# Mutating a nanobody against a bacterial biotin/lipoyl-binding carrier protein

The starting design was a 122-residue nanobody (VHH) with no reliably modelled position on its target, a bacterial biotin/lipoyl-binding carrier protein. Nothing here was made or assayed, so every structure and binding effect is a prediction.

Target: MSKTLHTELAASVFKIHVSPGDRLDAGDTVATLESMKMEIPIVAEVACRIDEILVEEGDIVDEGDAVARWSGC

Starting design: QVQLVESGGGSVQAGGSLRLSCAASGSIISFSTVGWYRQAPGKQRELVAAITRSGFIYYADFVKGRFTISRDNAKNTVYLQMNSLKPEDTAVYYCKAMTSSRGDSGRLYRYWGQGTQVTVSS

The two are predicted to dock like this:
Amino acid sequence: MSKTLHTELAASVFKIHVSPGDRLDAGDTVATLESMKMEIPIVAEVACRIDEILVEEGDIVDEGDAVARWSGC
Amino acid sequence: QVQLVESGGGSVQAGGSLRLSCAASGSIISFSTVGWYRQAPGKQRELVAAITRSGFIYYADFVKGRFTISRDNAKNTVYLQMNSLKPEDTAVYYCKAMTSSRGDSGRLYRYWGQGTQVTVSS
């Protein structure tokens, strides 16, 4: 089942750590956002495969925006 | 389909002001983010300022309070008021909009305007 990973806050996309097809364990970092000069990691909650990256480094995202699509193992 | 049209560029002397406009053919409230980027000759495109649907506003460090981004939803337009312009602000300024993705589709679409030239002479 494919799911969408959303940001909980408005931020700039500082770094994307994964590529489509990557397999992650729970706690692995998908992306790092920057808000108020703080780096905020977005991590995988479960073991998963990244299906699609929906943002680019330098994008400004709003709360609730999609960052990536993923599927469980 | 969405089109973005920039206007308000031109030539000014250092210390001058310009107001850029980015008019959208659709409702700008359908975008999660609308931003201004610039690209000078021989340089990479860089973010200048952005405003999100929820009202978050971002300015690049080089702006240093000289520019103000604003949104007029009734006119489907985002503005960049540029004051205290410097020769290093010379660039083509582009409007970029990103649609909000909701639900499991996760689809984000990006739209760029054609660009408007800003030239600041000393």

Residues are numbered sequentially along each chain, without an antibody numbering scheme. Mutations are always in the nanobody. Each mutant was built on and compared with the reference, the best design up to that point.

## 1. S100→T + S105→T

Two CDR3 serines, neither with an assignable contact, each gained a methyl group. Predicted binding was unchanged. The nanobody still found no settled position, and the starting design remained the reference.

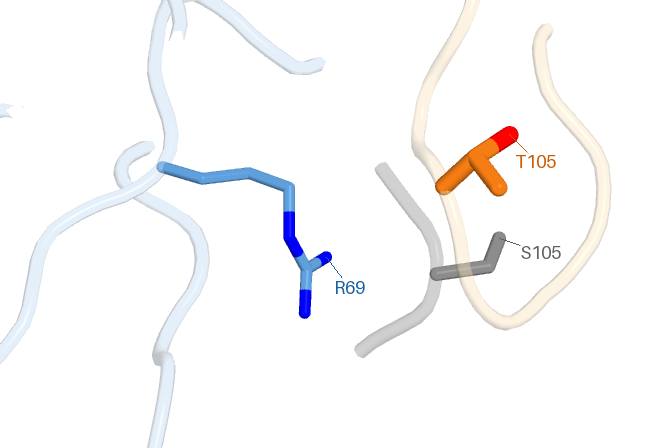
S105→T near target R69, with the old side chain in gray, the new one in orange and target residues in blue. Here and below, any dashes link polar atoms that lie close in one sampled model; some don't hold up in repeat predictions, and the text doesn't count them.

## 2. F56→L + R110→Y

This mutant removed an aromatic ring from CDR2 and exchanged a CDR3 positive charge for a ring, again at positions without known partners. It was predicted to bind worse. With neither design reliably placed, contacts could not explain the difference.

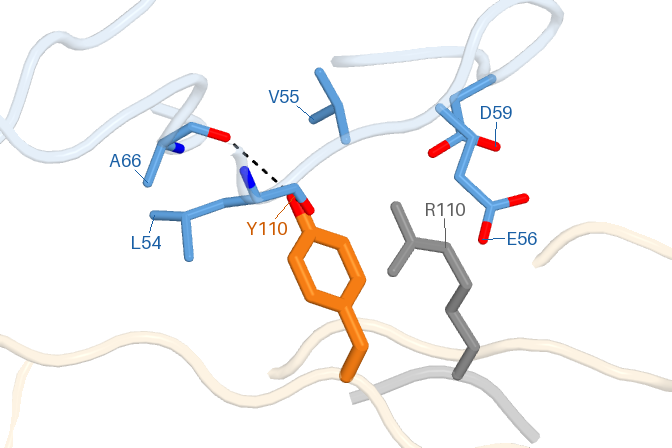
R110→Y with target L54, V55, E56, D59 and A66.

## 3. T33→N + S101→A

T33 in CDR1 and S101 in CDR3 likewise had no defined contacts. Predicted binding was greatly improved, and this mutant became the reference.

The nanobody now had a definite position. N33 lay against target I60 and hydrogen-bonded to both the I60 backbone and target D65, while A101 made no consistent contact. An asparagine amide can donate hydrogen bonds to backbone oxygens and carboxylates alike, making N33 the likelier anchor, although neither mutation was tried alone.

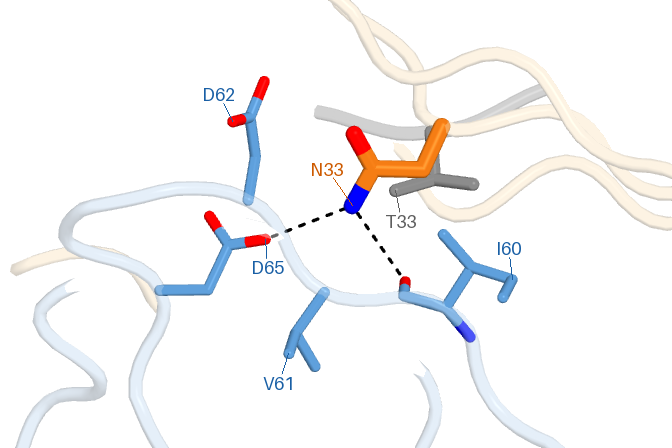
T33→N with target I60, V61, D62 and D65.

## 4. S105→T + L108→P

In CDR3, the backbone of S105 had hydrogen-bonded to target H6, and L108 had rested against target D65. The pair was predicted to be neutral and was not kept.

T105 only grazed target R69, and P108 lay against target L54. New polar contacts appeared elsewhere, including a salt bridge from R53 to target D62. The interface seemed to have exchanged one set of contacts for a comparable one.

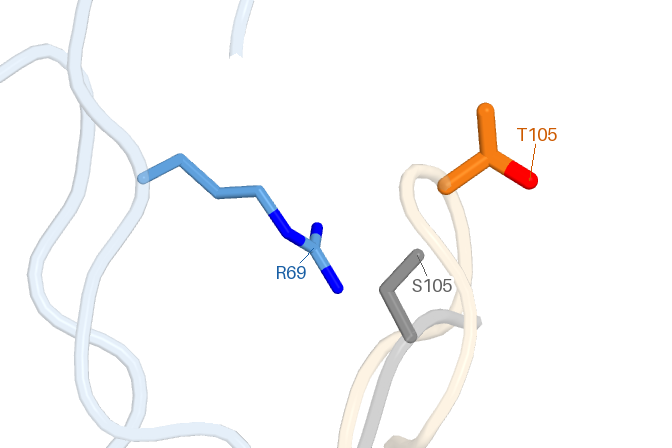
S105→T near target R69, with the old binder laid onto the new pose.

## 5. R53→H + S54→T

These CDR2 neighbours had faced an acidic target loop. R53 lay against target D62, hydrogen-bonded to the E63 backbone and formed a salt bridge with D65; S54 bonded to D62 through both backbone and side chain. The mutations were predicted to be strongly deleterious.

The nanobody could no longer be placed reliably. Histidine is shorter than arginine and mostly uncharged, so it probably could not sustain the salt bridge, and threonine's methyl may have crowded the loop.

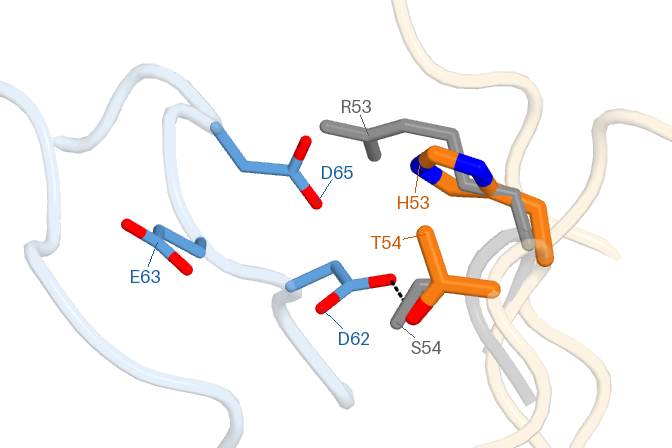
R53→H + S54→T with target D62, E63 and D65.

## 6. A50→W + S54→Y

Two small CDR2 residues became aromatic: A50, which had touched target I60, and S54, the hydrogen-bonding partner of target D62. Predicted binding was reduced.

W50 reached target A10, A11 and I60, but Y54 merely leaned on D62. Nanobody R53 and Y58 also lost their packing against D62 and I60, respectively. The added bulk apparently cost more than it supplied, despite new contacts from M98 and R110.

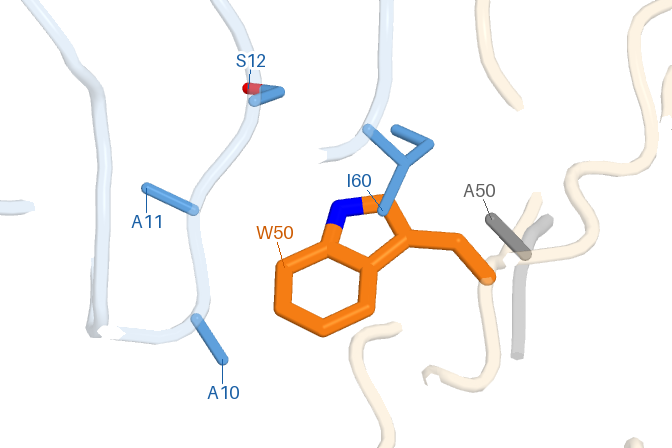
A50→W with target A10, A11, S12 and I60.

## 7. R53→D + S105→G

The charge was reversed at R53, the salt-bridge partner of target D65, and the side chain was removed from S105, whose backbone had bonded to target H6. This mutant was predicted to bind far worse.

D53 made a backbone hydrogen bond to target D62 but brought its own negative charge close to that residue. G105 only brushed target T4 and R69. Replacing attraction with repulsion was the likeliest cause of the loss.

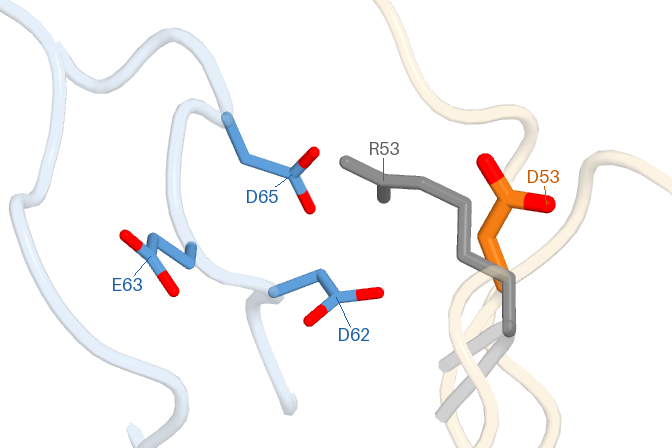
R53→D with target D62, E63 and D65.

## 8. M98→L + R107→E

In CDR3, M98 had rested on target D59, and R107 had formed a salt bridge with target E52. Changing them was predicted to impair binding.

L98 still touched D59, whereas E107 lost the bridge and scarcely reached target R69. Nanobody R110 gained a bridge to target E56, but Y58 left target I60. The charge reversal plausibly hurt on this acidic surface, though leucine may have contributed.

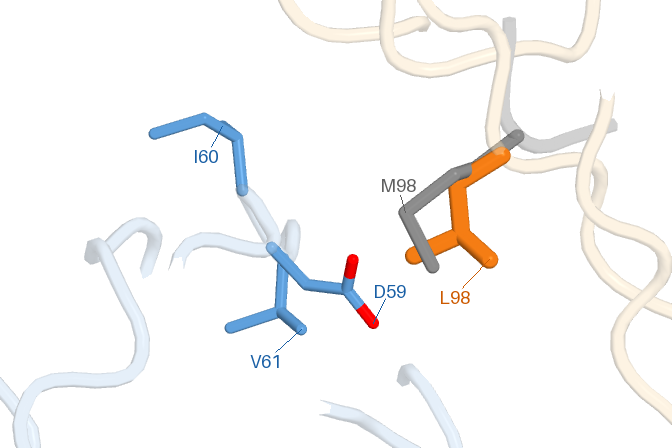
M98→L with target D59, I60 and V61.

## 9. T52→G + L108→I

T52 in CDR2 had both pressed against and hydrogen-bonded to target D62, while L108 in CDR3 had contacted target D65. Predicted binding was sharply reduced.

G52 made almost no contact with D62, and I108 settled against target L54. R53 lost its packing on D62, and R107 its bridge to target E52. Since proline had been tolerated at 108, the missing hydroxyl at 52 was the stronger suspect.

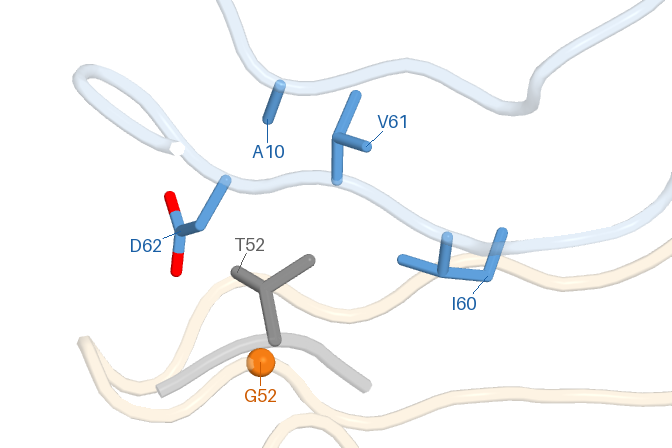
T52→G with target A10, I60, V61 and D62.

## 10. R53→F + F56→R

Two CDR2 side chains traded places: R53, which had engaged target D62, E63 and D65, and F56, which had covered target A10. The swap was predicted to impair binding severely.

No dependable binding position remained. Net charge was preserved, suggesting that its location mattered: phenylalanine could not pair with the acidic loop, and arginine was a poor match for a nonpolar alanine.

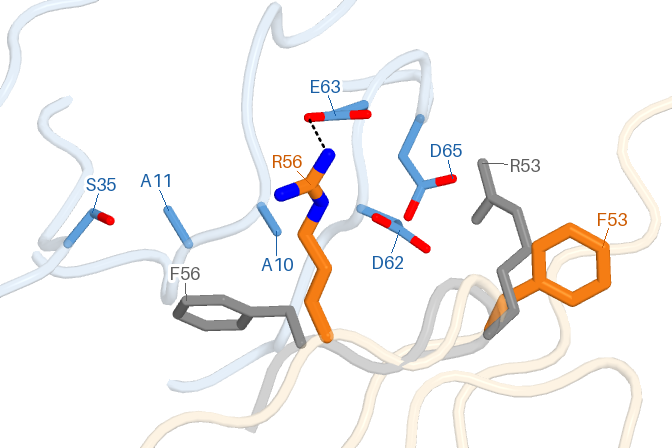
R53→F + F56→R with target A10, A11, S35, D62, E63 and D65.

## 11. N33→R + Y58→S

N33 had bonded to target D65 and the I60 backbone, and Y58 in CDR2 had also lain against I60. The mutant was predicted to bind much worse.

Its placement became uncertain. Although arginine can pair with aspartate, it was probably too long to reproduce asparagine's close hydrogen bonds. Serine at 58 also offered little nonpolar surface, and the two effects could not be separated.

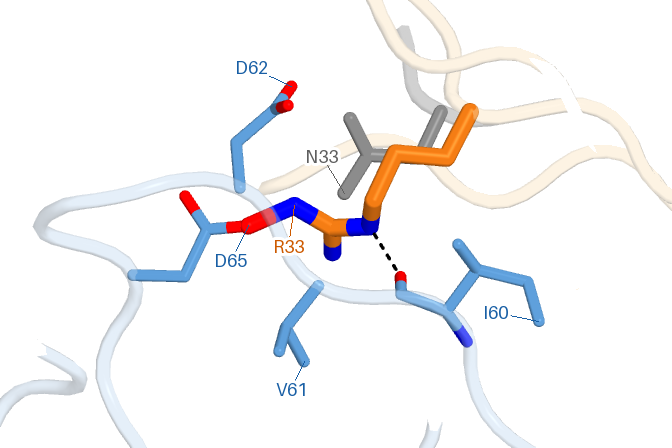
N33→R with target I60, V61, D62 and D65.

## 12. Y58→R + G106→A

Y58 had contacted target I60, and G106 in CDR3 had shared a backbone hydrogen bond with target A66. These mutations were predicted to be deleterious.

R58 lay against target S12 and formed a salt bridge with target E34. The A106 backbone bonded to target R69 instead, and L108 left target D65. The new bridge evidently did not offset the lost packing or the altered CDR3 contacts.

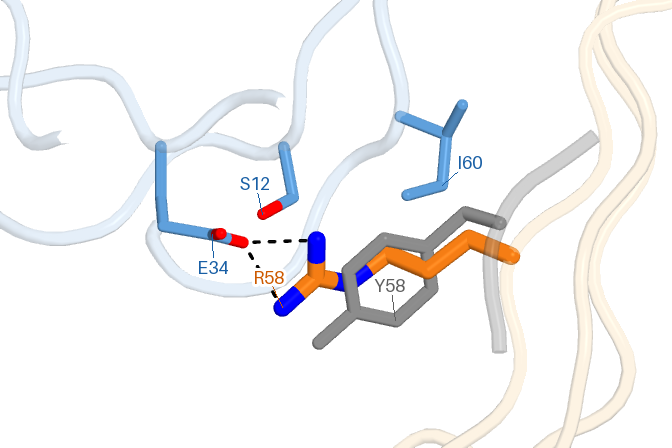
Y58→R with target S12, E34 and I60.

## 13. T52→K + S105→L

T52 had hydrogen-bonded to target D62, and the S105 backbone to target H6. With both enlarged, predicted binding was greatly reduced.

The model no longer gave a trustworthy position. Threonine at 105 had been tolerated, which pointed tentatively to 52: lysine complemented D62 in charge but was probably too long for so close a contact.

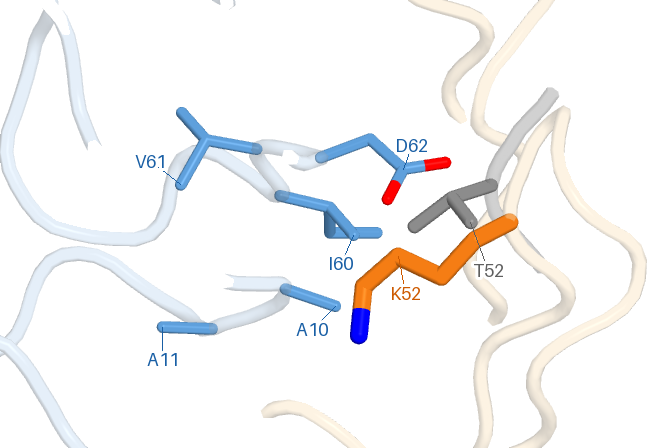
T52→K with target A10, A11, I60, V61 and D62.

## 14. T52→S + Y58→W

T52, bonded to target D62, lost its methyl group, and Y58, beside target I60, received a larger ring. The combination was predicted to be neutral, and the reference stayed as it was.

S52 preserved both the hydrogen bond and the packing, supporting the idea that a small hydroxyl side chain suited this position. W58 kept contact with I60 and hydrogen-bonded to target S12 and E34. Those gains may have been offset as R107 approached the like-charged target R69.

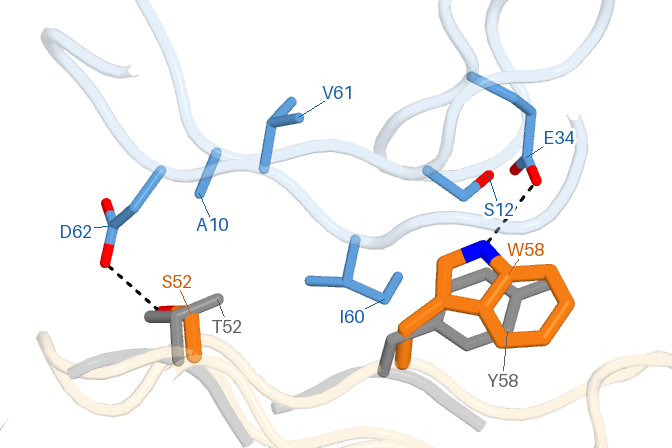
T52→S + Y58→W with target A10, S12, E34, I60, V61 and D62.

## 15. Y58→I + S100→A

Y58 had rested on target I60, while S100 in CDR3 had no persistent partner. Removing both hydroxyl-bearing side chains was predicted to improve binding, and this mutant became the reference.

I58 sat against target A11, and A100 still lacked a stable contact. Elsewhere, framework D61 met target K37, and R110 formed a salt bridge with target E56. A compact hydrophobic residue at 58 may have let the nanobody seat better, though alanine's contribution was not isolated.

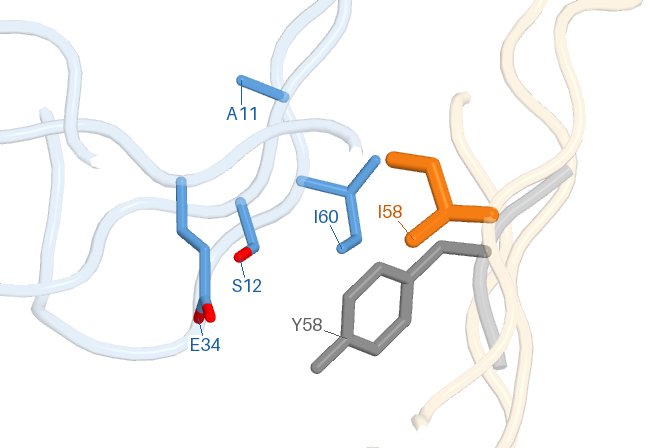
Y58→I with target A11, S12, E34 and I60.

## 16. M98→F + L108→P

In the new reference, M98 lay against target D59 and I60, and L108 only skimmed target L54 and V55. The pair was predicted to be beneficial and was carried forward as the reference.

F98 covered target V55 and D59, and P108 rested on L54. A100 now touched target D65, and the G103 and G106 backbones bonded to target R69. The ring probably added nonpolar packing while proline stiffened CDR3. P108 had brought no gain in mutant 4, hinting at a role for F98, but the background differed.

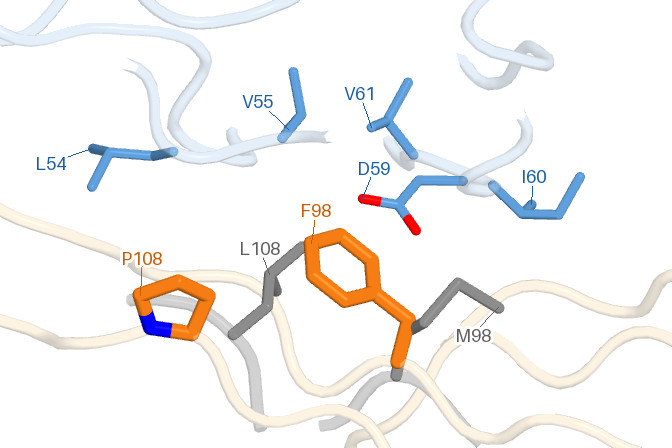
M98→F + L108→P with target L54, V55, D59, I60 and V61.

## 17. A100→N + R110→K

A100 had touched target D65, while R110 had lain along target E56 and formed salt bridges with E56 and D59. This mutant was predicted to bind far worse.

K110 kept the bridges but lost the packing, and N100 hydrogen-bonded to the backbones of target L54 and A66. Meanwhile, N33 lost its packing against target I60 and V61, as did R53 against D62. The larger residue at 100 may have wedged these anchors away, although lysine could have shared the blame.

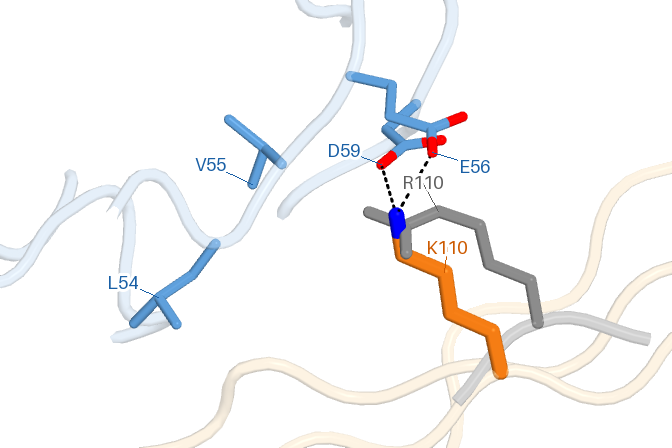
R110→K with target L54, V55, E56 and D59.

## 18. S105→D + G106→Q

S105 had only grazed target R69, to which the G106 backbone was hydrogen-bonded. Predicted binding was essentially unchanged, and the mutations were not kept.

D105 formed no salt bridge with R69, and Q106 retained the backbone bond. Nanobody R102 added a backbone bond to target H6. This stretch seemed to bind through its main chain, leaving the side chains little to do.

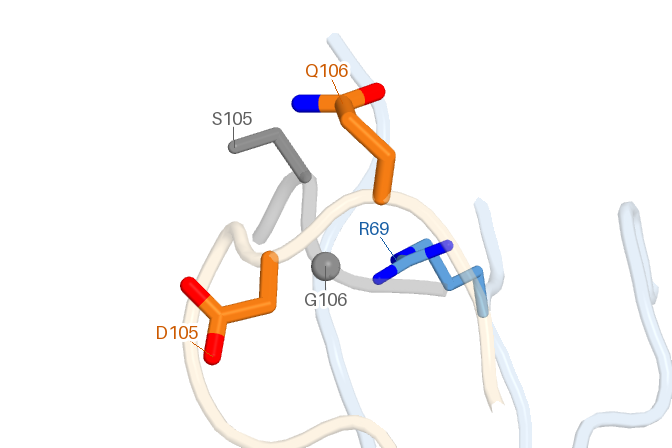
S105→D + G106→Q near target R69.

## The final design and the target's preferences

Mutant 16 was the best design overall, carrying T33→N + Y58→I + M98→F + S100→A + S101→A + L108→P. It had a confidently modelled interface and was predicted to bind far better than the start.

Final design: QVQLVESGGGSVQAGGSLRLSCAASGSIISFSNVGWYRQAPGKQRELVAAITRSGFIIYADFVKGRFTISRDNAKNTVYLQMNSLKPEDTAVYYCKAFTAARGDSGRPYRYWGQGTQVTVSS

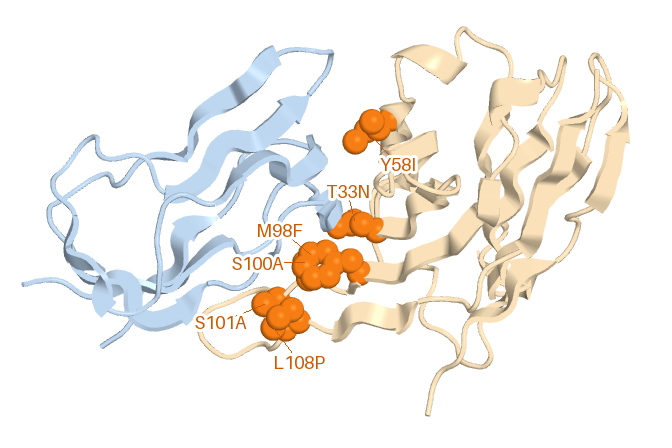
The final complex, with the target in pale blue, the nanobody in pale orange and side chains that differ from the start as orange spheres.

The predictions favored a binder centred on the target's I60 strand and the acidic loop from D62 to D65. This meant asparagine at nanobody position 33, threonine or serine at 52, arginine at 53 and serine at 54. In the final model, R102, K96 and R110 supplied further positive charge against target D65, D59 and E56.

Around this polar core, the predictions favored nonpolar contacts: nanobody L47 and A50 against target I60, F56 against A10, I58 against A11, F98 against V55 and P108 against L54. Alanine suited position 100, while 105 and 106 accepted polar replacements with the backbone bond to target R69 intact.

Since mutations came in pairs, individual assignments remained inferences. Still, the predictions argued against replacing R53, removing the hydroxyl at 52, reversing the charge at 107, or adding bulk at 33, 50, 52, 54 or 100. New contacts generally did not compensate for disturbing the hold on target I60, D62 and D65.